The target is a MerR family transcriptional regulator from Cytophagales, or possibly one domain of it. Its binding site combines a few strands and loops with a helical surface, where aromatic and aliphatic side chains lie among acidic ones.

Target sequence: MMENSSLIAIDAFCSFHNVDISFVSSIQEQDLITIVFVEETGFIQEEKLPLLEKIVRLYKELEINPEGIGVVLHLLDRIDFLQKENQSLKRRLSRLESLEGNL

The starting design is a helical minibinder of 91 residues: SADDLKAMGLLNGLRYFYRDDPEMMKKLDKVYKALEKFIENKSSGDIKAMIELITSLIELTIFIFENPDKYEKAINILKMLVDQIGKVIKQ

Predicted starting complex, target first:
């Protein structure tokens, strides 16, 4: 039972954001979202709405097709990971340099 | 039922989209609670719950159309919700 998570109708999302249902289907095909079906009615979990809204912004503002959006999101996650690793390594190097030059 | 879940899903969409609008949320929560109560009492034929649902839906409709520019993105969802609640009541 999904009592801690509200389900939002895909039709409401598509109407609010003025996107075709086929767009949401294309995003699902890229494995970027999960659609919950009860019979023929599709729903999106509320906690997944911020991601799907970000995807809509990429689609509309940058005119990137669904296949490209998947790649962009993956690369952005990779860049974020590498930036965090770089910051961690810089902090560790700075601590080592401080210890070696301990004045 | 599927019809019940779709009506709830449309309402949940509106509640999500207008979560930062207290006056709209008040109207939406009233419809949501009345819909829950109607669905829970459907087998008992609770006409009071049905009247509360219809009344709250009318109040939401009036509220939206009093500020149509502010709620323009809700209008089509409201039309879908009204149609879907009609199906819920008839089953």
């Amino acid at each position: 039972m999904m009592e801690n998570s509200s389900l939002i109708a895909i039709d409401a999302f598509c109407s609010f954001h003025n996107v075709d249902i086929s767009f949401v289907s294309s995003i699902q095909e890229q494995d970027l979202i999960t659609i919950v079906f009860v019979e023929e009615t599709g729903f999106i979990q509320e906690e997944k709405l911020p991601l799907l809204e970000k995807i809509v912004r990429l689609y509309k503002e940058l005119e990137i097709n669904p296949e490209g959006i998947g790649v962009v999101l993956h690369l952005l996650d990779r860049i974020d990971f590498l930036q965090k690793e770089n910051q961690s390594l810089k902090r560790r190097l700075s601590r080592l340099e401080s210890l070696e030059g301990n004045l | 039922s599927a019809d019940d879940l779709k009506a709830m899903g449309l309402l949940n969409g509106l509640r999500y989209f207008y979560r930062d609008d207290p006056e709209m949320m008040k109207k939406l929560d009233k419809v949501y609670k009345a819909l829950e109560k109607f669905i829970e009492n459907k087998s008992s034929g609770d006409i009071k719950a049905m009247i509360e649902l219809i009344t709250s839906l009318i109040e939401l409709t009036i509220f939206i159309f009093e500020n149509p520019d502010k709620y323009e993105k809700a209008i089509n969802i409201l039309k879908m919700l009204v149609d879907q609640i009609g199906k819920v009541i008839k089953q």

All structures and binding outcomes here are computational estimates, and none has been measured.

On the target, the strands contribute Leu7, Ile8, Ala9, Val38, Thr41 and Phe43, and the loops add Ser6 and Glu39. One helical stretch presents Asp11, Ala12, Phe13, Ser15, Phe16 and His17, and another Glu46, Leu49, Pro50 and Glu53. The binder meets this site with helices 1 and 4. Each design is made from the current lead, initially the starting design, and compared with it.

The first design is K6W+L10I+F17I, all in helix 1. Lys6 forms a salt bridge with target Asp11 and touches Thr41, Leu10 rests on target Ala9 and Ala12, and Phe17 sits against target Ala12, Phe13 and Phe16. The predicted effect is strongly negative. No reliable complex is modelled, so the new contacts are unknown. Losing a charge pair and an aromatic contact together is a plausible cause, but no single replacement can be blamed.

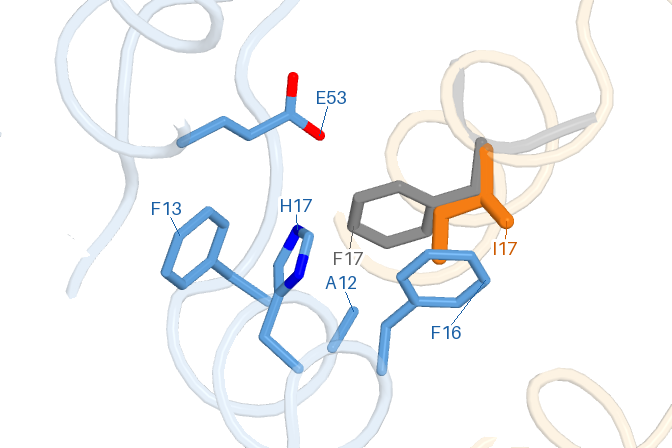
F17I overlaid on the earlier pose, with the old side chain gray, the new one orange, and target Ala12, Phe13, Phe16, His17 and Glu53 blue. Dashes in these pictures mark polar contacts in a single prediction; the discussion ignores those that don't recur across predictions.

G9W+G13Y+M80I replaces two glycines in helix 1 and a methionine in helix 4. Gly9 shares a backbone hydrogen bond with target Ala9, Gly13 grazes target Ile8 and Ala12, and Met80 lies against target Asp11. The effect is predicted to be strongly negative, and the binder cannot be placed with confidence. Glycine lets a helix approach a surface closely, so two large rings may hold helix 1 away from the target.

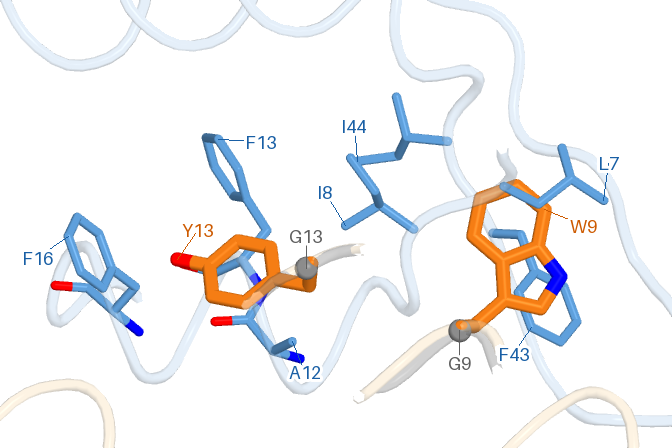
G9W and G13Y overlaid on the earlier pose, near target Leu7, Ile8, Ala12, Phe13 and Phe43.

I62T puts a smaller, polar residue in helix 3, where Ile62 has no lasting contact with the target. The predicted effect is positive, and this design becomes the current lead. Thr62 also stays clear of the target, so the contacts do not explain the gain.

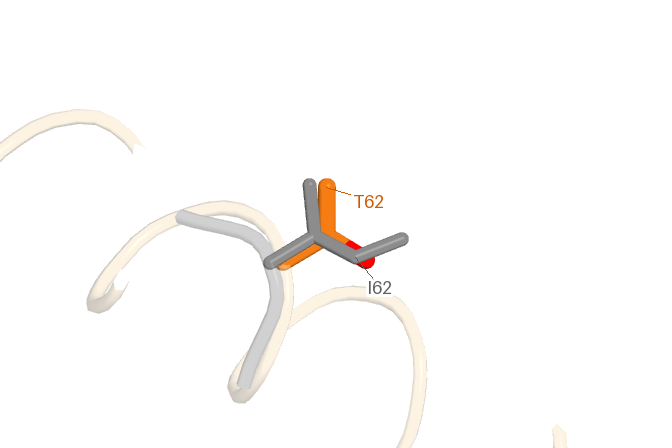
I62T, with no target residue near enough to draw.

T55I makes the opposite exchange in the same helix, at a threonine that is likewise off the interface. Here the predicted effect is negative, and Thr55 stays. Ile55 forms no persistent target contact, which leaves the cause unclear.

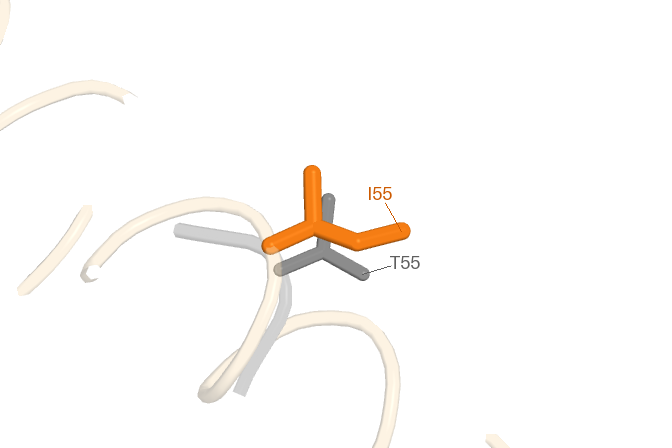
T55I, with no target residue in range.

I77Y changes a helix 4 residue that nestles against target Ala12, Ser15 and Phe16. It has a large negative predicted effect, and no trustworthy binding mode emerges. Tyrosine's long, rigid ring probably does not fit the space that holds the compact isoleucine.

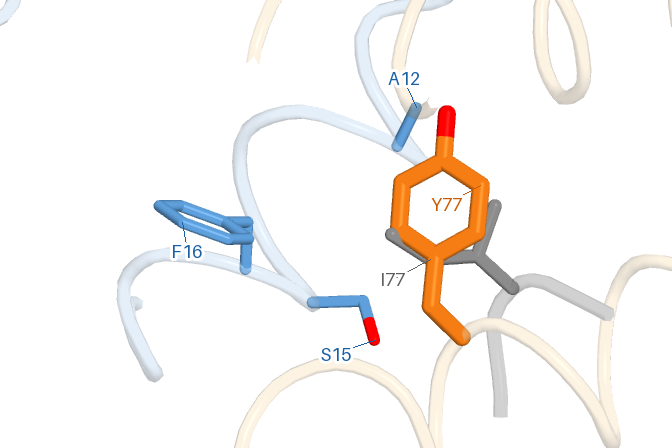
I77Y beside target Ala12, Ser15 and Phe16.

In N12V, the residue replaced is Asn12 of helix 1, which touches target Ser6 and Ile8 and hydrogen bonds to the backbone of target Leu7. The predicted effect is negative. Val12 still lies against the target, at Ser5, Leu7 and Ile8, but its side chain cannot form a hydrogen bond. An available backbone group on a strand suits a polar partner, and nonpolar contact apparently does not make up for losing one.

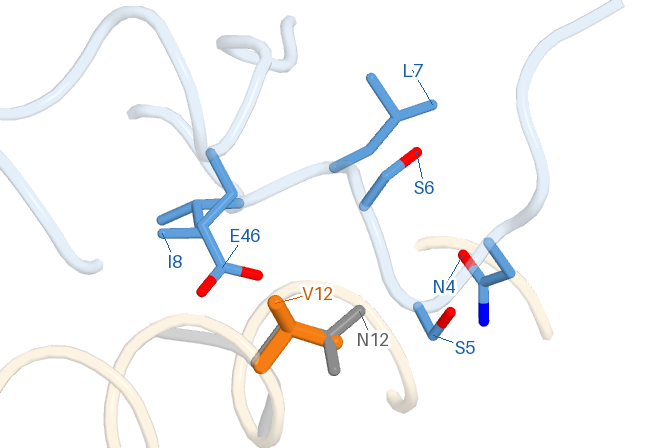
N12V near target Ser5, Ser6, Leu7 and Ile8.

D3N+I58P+E72S spreads over helices 1, 3 and 4, at positions that make no regular contact with the target. The predicted effect comes out positive, and all three replacements join I62T in the current lead. The new residues do not engage the target either, so the contacts offer no explanation. Removing two negative charges might help near an acidic site, and a proline might reshape helix 3, but this design cannot separate those possibilities.

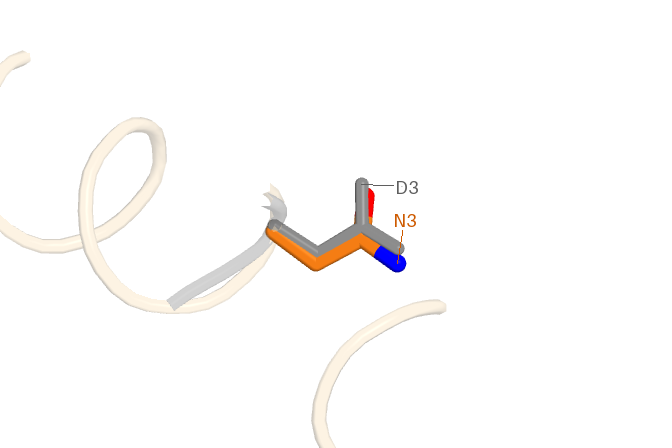
D3N, with no target residue close enough to show.

G13V+Y16H+F17M returns to helix 1. Gly13 brushes target Ile8 and Ala12, and Phe17 contacts target Ala12, Phe13 and Phe16. Tyr16 lies across target Ile8, Glu46, Leu49 and Glu53, with a hydrogen bond to Glu53. Together the replacements have a strongly negative predicted effect. The complex is too uncertain for its contacts to be read. Crowding at position 13 and the loss of two large rings could each contribute.

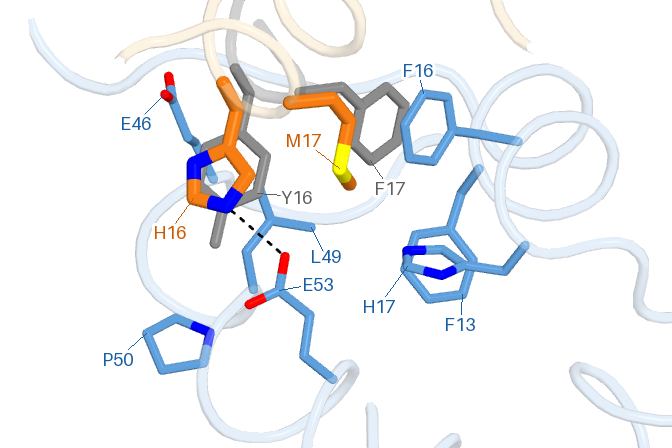
Y16H and F17M among target Phe13, Phe16, Glu46, Leu49 and Glu53.

I77M substitutes a flexible, unbranched chain for the isoleucine that meets target Ala12, Ser15 and Phe16. Its predicted effect is negative. Met77 keeps target Ala12 and Phe16 but loses Ser15, while binder Phe17 gives up target Ala12 and picks up His17. Positions 17 and 77 share a patch of the target, so a change of shape at one seems to disturb the other, even when the side chain stays hydrophobic.

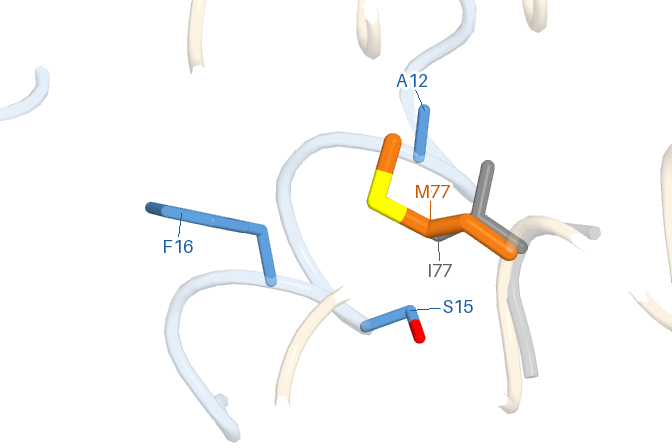
I77M with target Ala12, Ser15 and Phe16.

G13S adds a small polar side chain where Gly13 only just reaches target Ile8 and Ala12. The effect is predicted to be negative. Ser13 rests on target Ile8 and hydrogen bonds to the backbone of target Ala9. However, binder Gly9 loses its own bond to that alanine, binder Asn12 loses its bond to target Leu7, and binder Leu10 leaves target Ala12. Even serine appears large enough to shift helix 1, and the contacts it gains seem worth less than those it displaces.

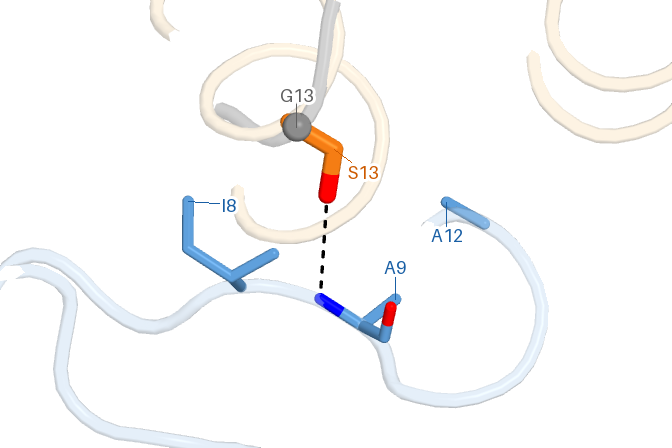
G13S next to target Ile8, Ala9 and Ala12.

S72E restores the original glutamate in helix 4, where Ser72 has no sustained target contact. The predicted effect is neutral, and the current lead keeps Ser72. Glu72 remains off the interface too. This suggests that the gain from D3N+I58P+E72S comes from D3N, I58P or both, with little owed to the charge at position 72.

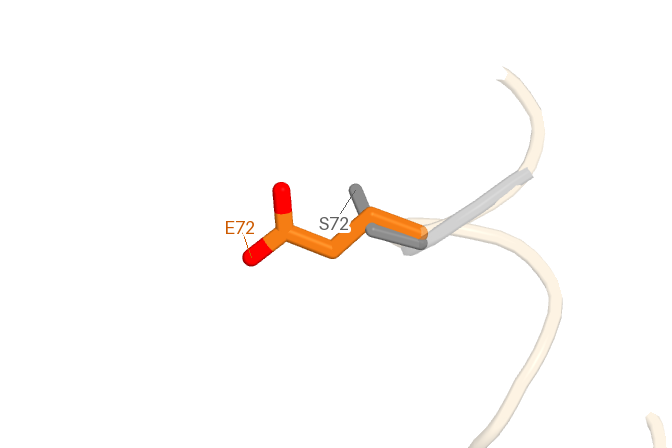
S72E, with no target residue nearby to draw.

F17L exchanges the ring that sits against target Ala12, Phe13 and Phe16 for a smaller aliphatic group. A strongly negative effect is predicted. Leu17 reaches only target Phe16, and binder Ile77 loses touch with target Ser15. The broad, flat ring is probably needed to span this patch and meet both target phenylalanines. That would also fit the earlier combinations containing F17I or F17M.

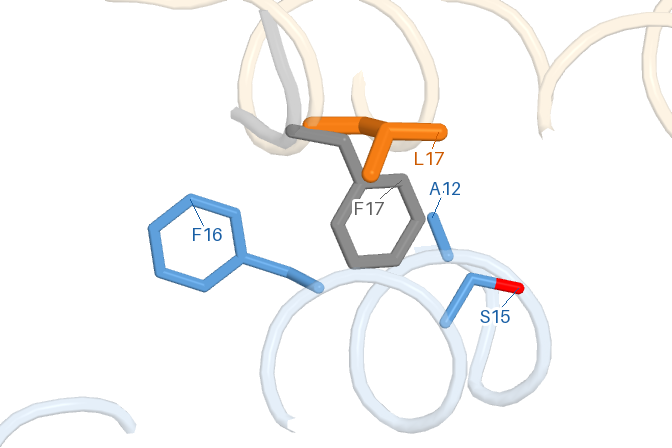
F17L near target Ala12, Ser15 and Phe16, with the old binder overlaid on the new pose.

K6M+G9N+I77F alters both contacting helices. Lys6 pairs with target Asp11 and touches Thr41, Gly9 bonds backbone to backbone with target Ala9, and Ile77 rests on target Ala12, Ser15 and Phe16. The predicted effect is large and negative, with no dependable placement of the binder. The design removes a salt bridge and adds bulk at two seemingly tight positions, any of which could be responsible.

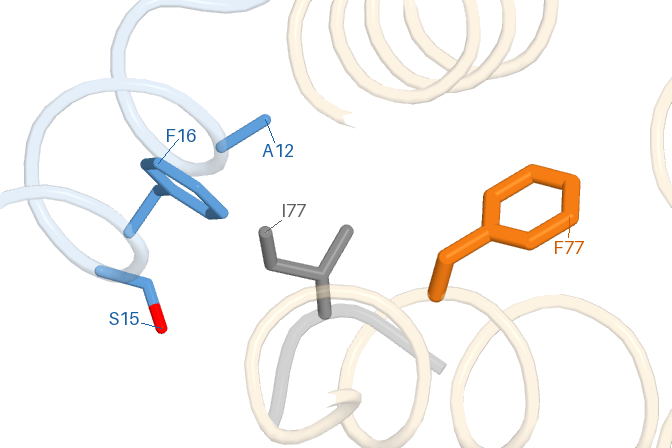
I77F overlaid on the earlier pose, beside target Ala12, Ser15 and Phe16.

G9I+N12H+F17I replaces Gly9 and Asn12, which hydrogen bond to the target backbone at Ala9 and Leu7 respectively, along with the Phe17 ring on target Ala12, Phe13 and Phe16. This combination is strongly negative in its predicted effect and yields no credible complex. Helix 1 may lose its fit to the target's strand and aromatic patch at once, though each replacement's share is unknown.

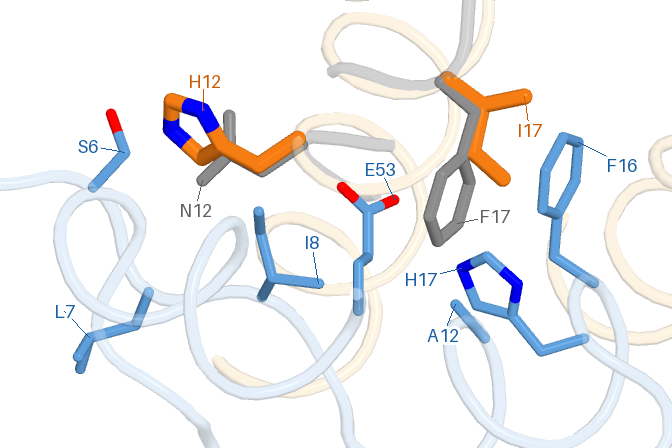
F17I and N12H overlaid on the earlier pose, near target Ser6, Leu7, Ile8, Ala12 and Phe16.

K6E+Y16F+N76Q reverses a charge, removes a hydroxyl and lengthens an amide side chain. Lys6 has its salt bridge to target Asp11 and its contact with Thr41. Tyr16 covers target Ile8, Glu46, Leu49 and Glu53, hydrogen bonding to the last, and Asn76 in helix 4 skims target Ser15. The predicted effect is negative. Glu6 now places a negative charge near target Asp11. Phe16 of the binder keeps the ring's contacts and adds target Pro50 but lacks the hydrogen bond, while Gln76 still only skims target Ser15. Charge repulsion and the lost polar bonds are the likeliest causes, although no replacement is isolated.

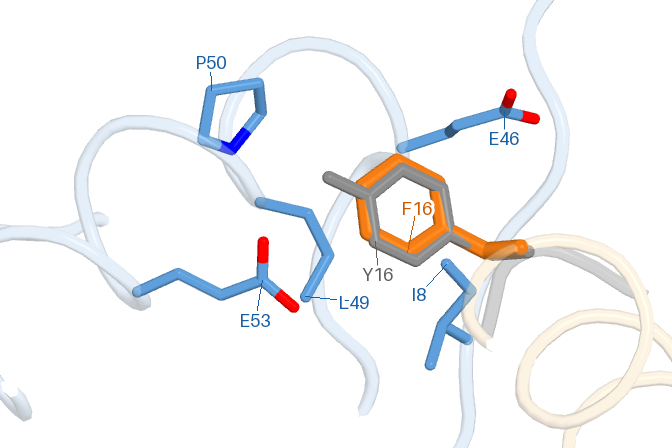
Y16F among target Ile8, Glu46, Leu49, Pro50 and Glu53.

G9L changes only the glycine whose backbone bonds to that of target Ala9. The effect is predicted to be strongly negative. Leu9 retains the hydrogen bond and adds contacts with target Leu7, Ala9 and Phe43, while binder Tyr16 no longer lies against target Glu53. These contacts alone do not explain so large a drop. The extra bulk may tilt helix 1, which would be consistent with the combinations carrying tryptophan, asparagine or isoleucine here.

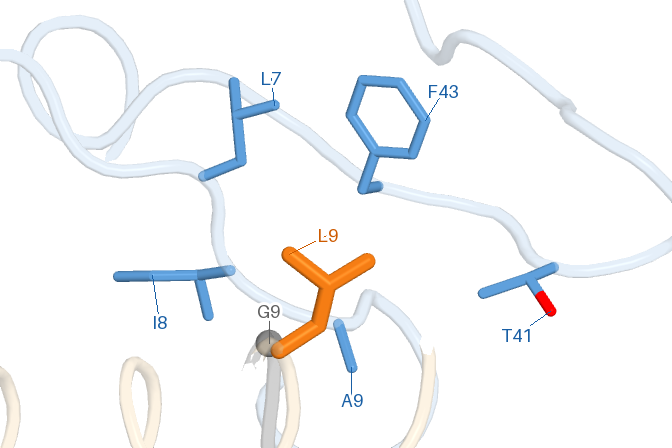
G9L with target Leu7, Ile8, Ala9, Thr41 and Phe43.

L5V shortens a side chain near the start of helix 1 that leans on target Val38 and Phe43. The predicted effect is negligible, and Leu5 is kept. Val5 reaches the same residues, although binder Leu10 loses contact with target Ala12. This part of the strand surface seems to accept either aliphatic side chain.

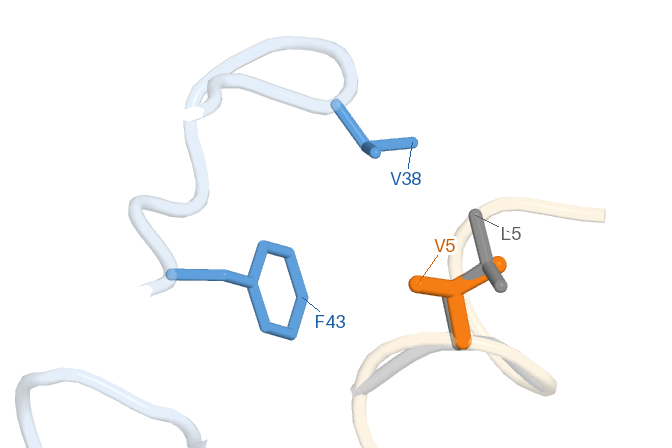
L5V beside target Val38 and Phe43.

I77F, this time alone, places a phenyl ring where isoleucine touches target Ala12, Ser15 and Phe16. Its predicted effect is strongly negative. Phe77 makes only glancing contact with target Ser15, and binder Phe17 comes away from target Ala12. Since phenylalanine and tyrosine both fare much worse than isoleucine, the problem is probably the ring's size and shape rather than tyrosine's hydroxyl.

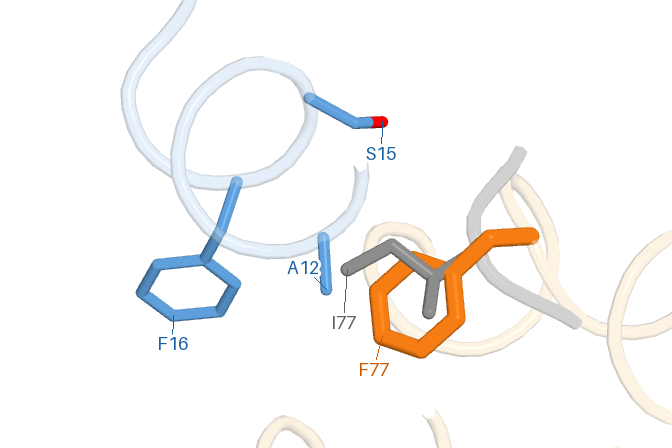
I77F with target Ala12, Ser15 and Phe16.

The best design overall is D3N+I58P+I62T+E72S. Relative to the start, its predicted effect is strongly positive, and its interface is modelled with confidence.

Final sequence: SANDLKAMGLLNGLRYFYRDDPEMMKKLDKVYKALEKFIENKSSGDIKAMIELITSLPELTTFIFENPDKYSKAINILKMLVDQIGKVIKQ

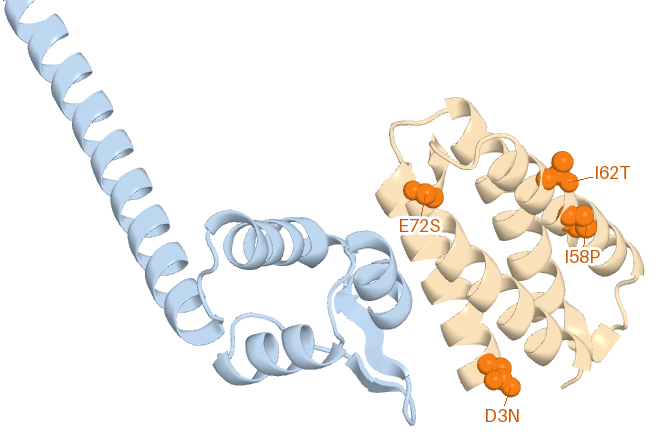
The whole final complex, with the target pale blue, the binder pale orange, and side chains that differ from the start as orange spheres.

The predictions favor a binder that holds helix 1 close to the target's Leu7 to Ala9 strand. That means glycine at binder positions 9 and 13, and Asn12 to hydrogen bond with the target backbone. On the patch around target Ala12 and Phe16, they favor the aromatic ring of binder Phe17 beside the compact, branched Ile77. Binder Lys6 and Tyr16 complement target Asp11 and Glu53 respectively, though the evidence for both comes only from combined replacements. Binder position 5 accepts leucine or valine, and binder Ala2, Leu10, Tyr18, Lys73 and Met80 complete the modelled interface without being tested individually.

The changes to avoid in the binder are added bulk at 9 or 13, loss of the hydrogen bond at 12, an aliphatic residue at 17, a ring or methionine at 77, and probably a negative charge at 6. New contacts do not guarantee better predicted binding, as Leu9 and Ser13 show. The predicted gains all come from outside the interface, through I62T and the combination containing D3N and I58P, for reasons the contacts do not reveal, while T55I shows that such positions can also do harm. The predictions therefore favor keeping the starting interface residues and pairing them with these particular replacements elsewhere in the binder.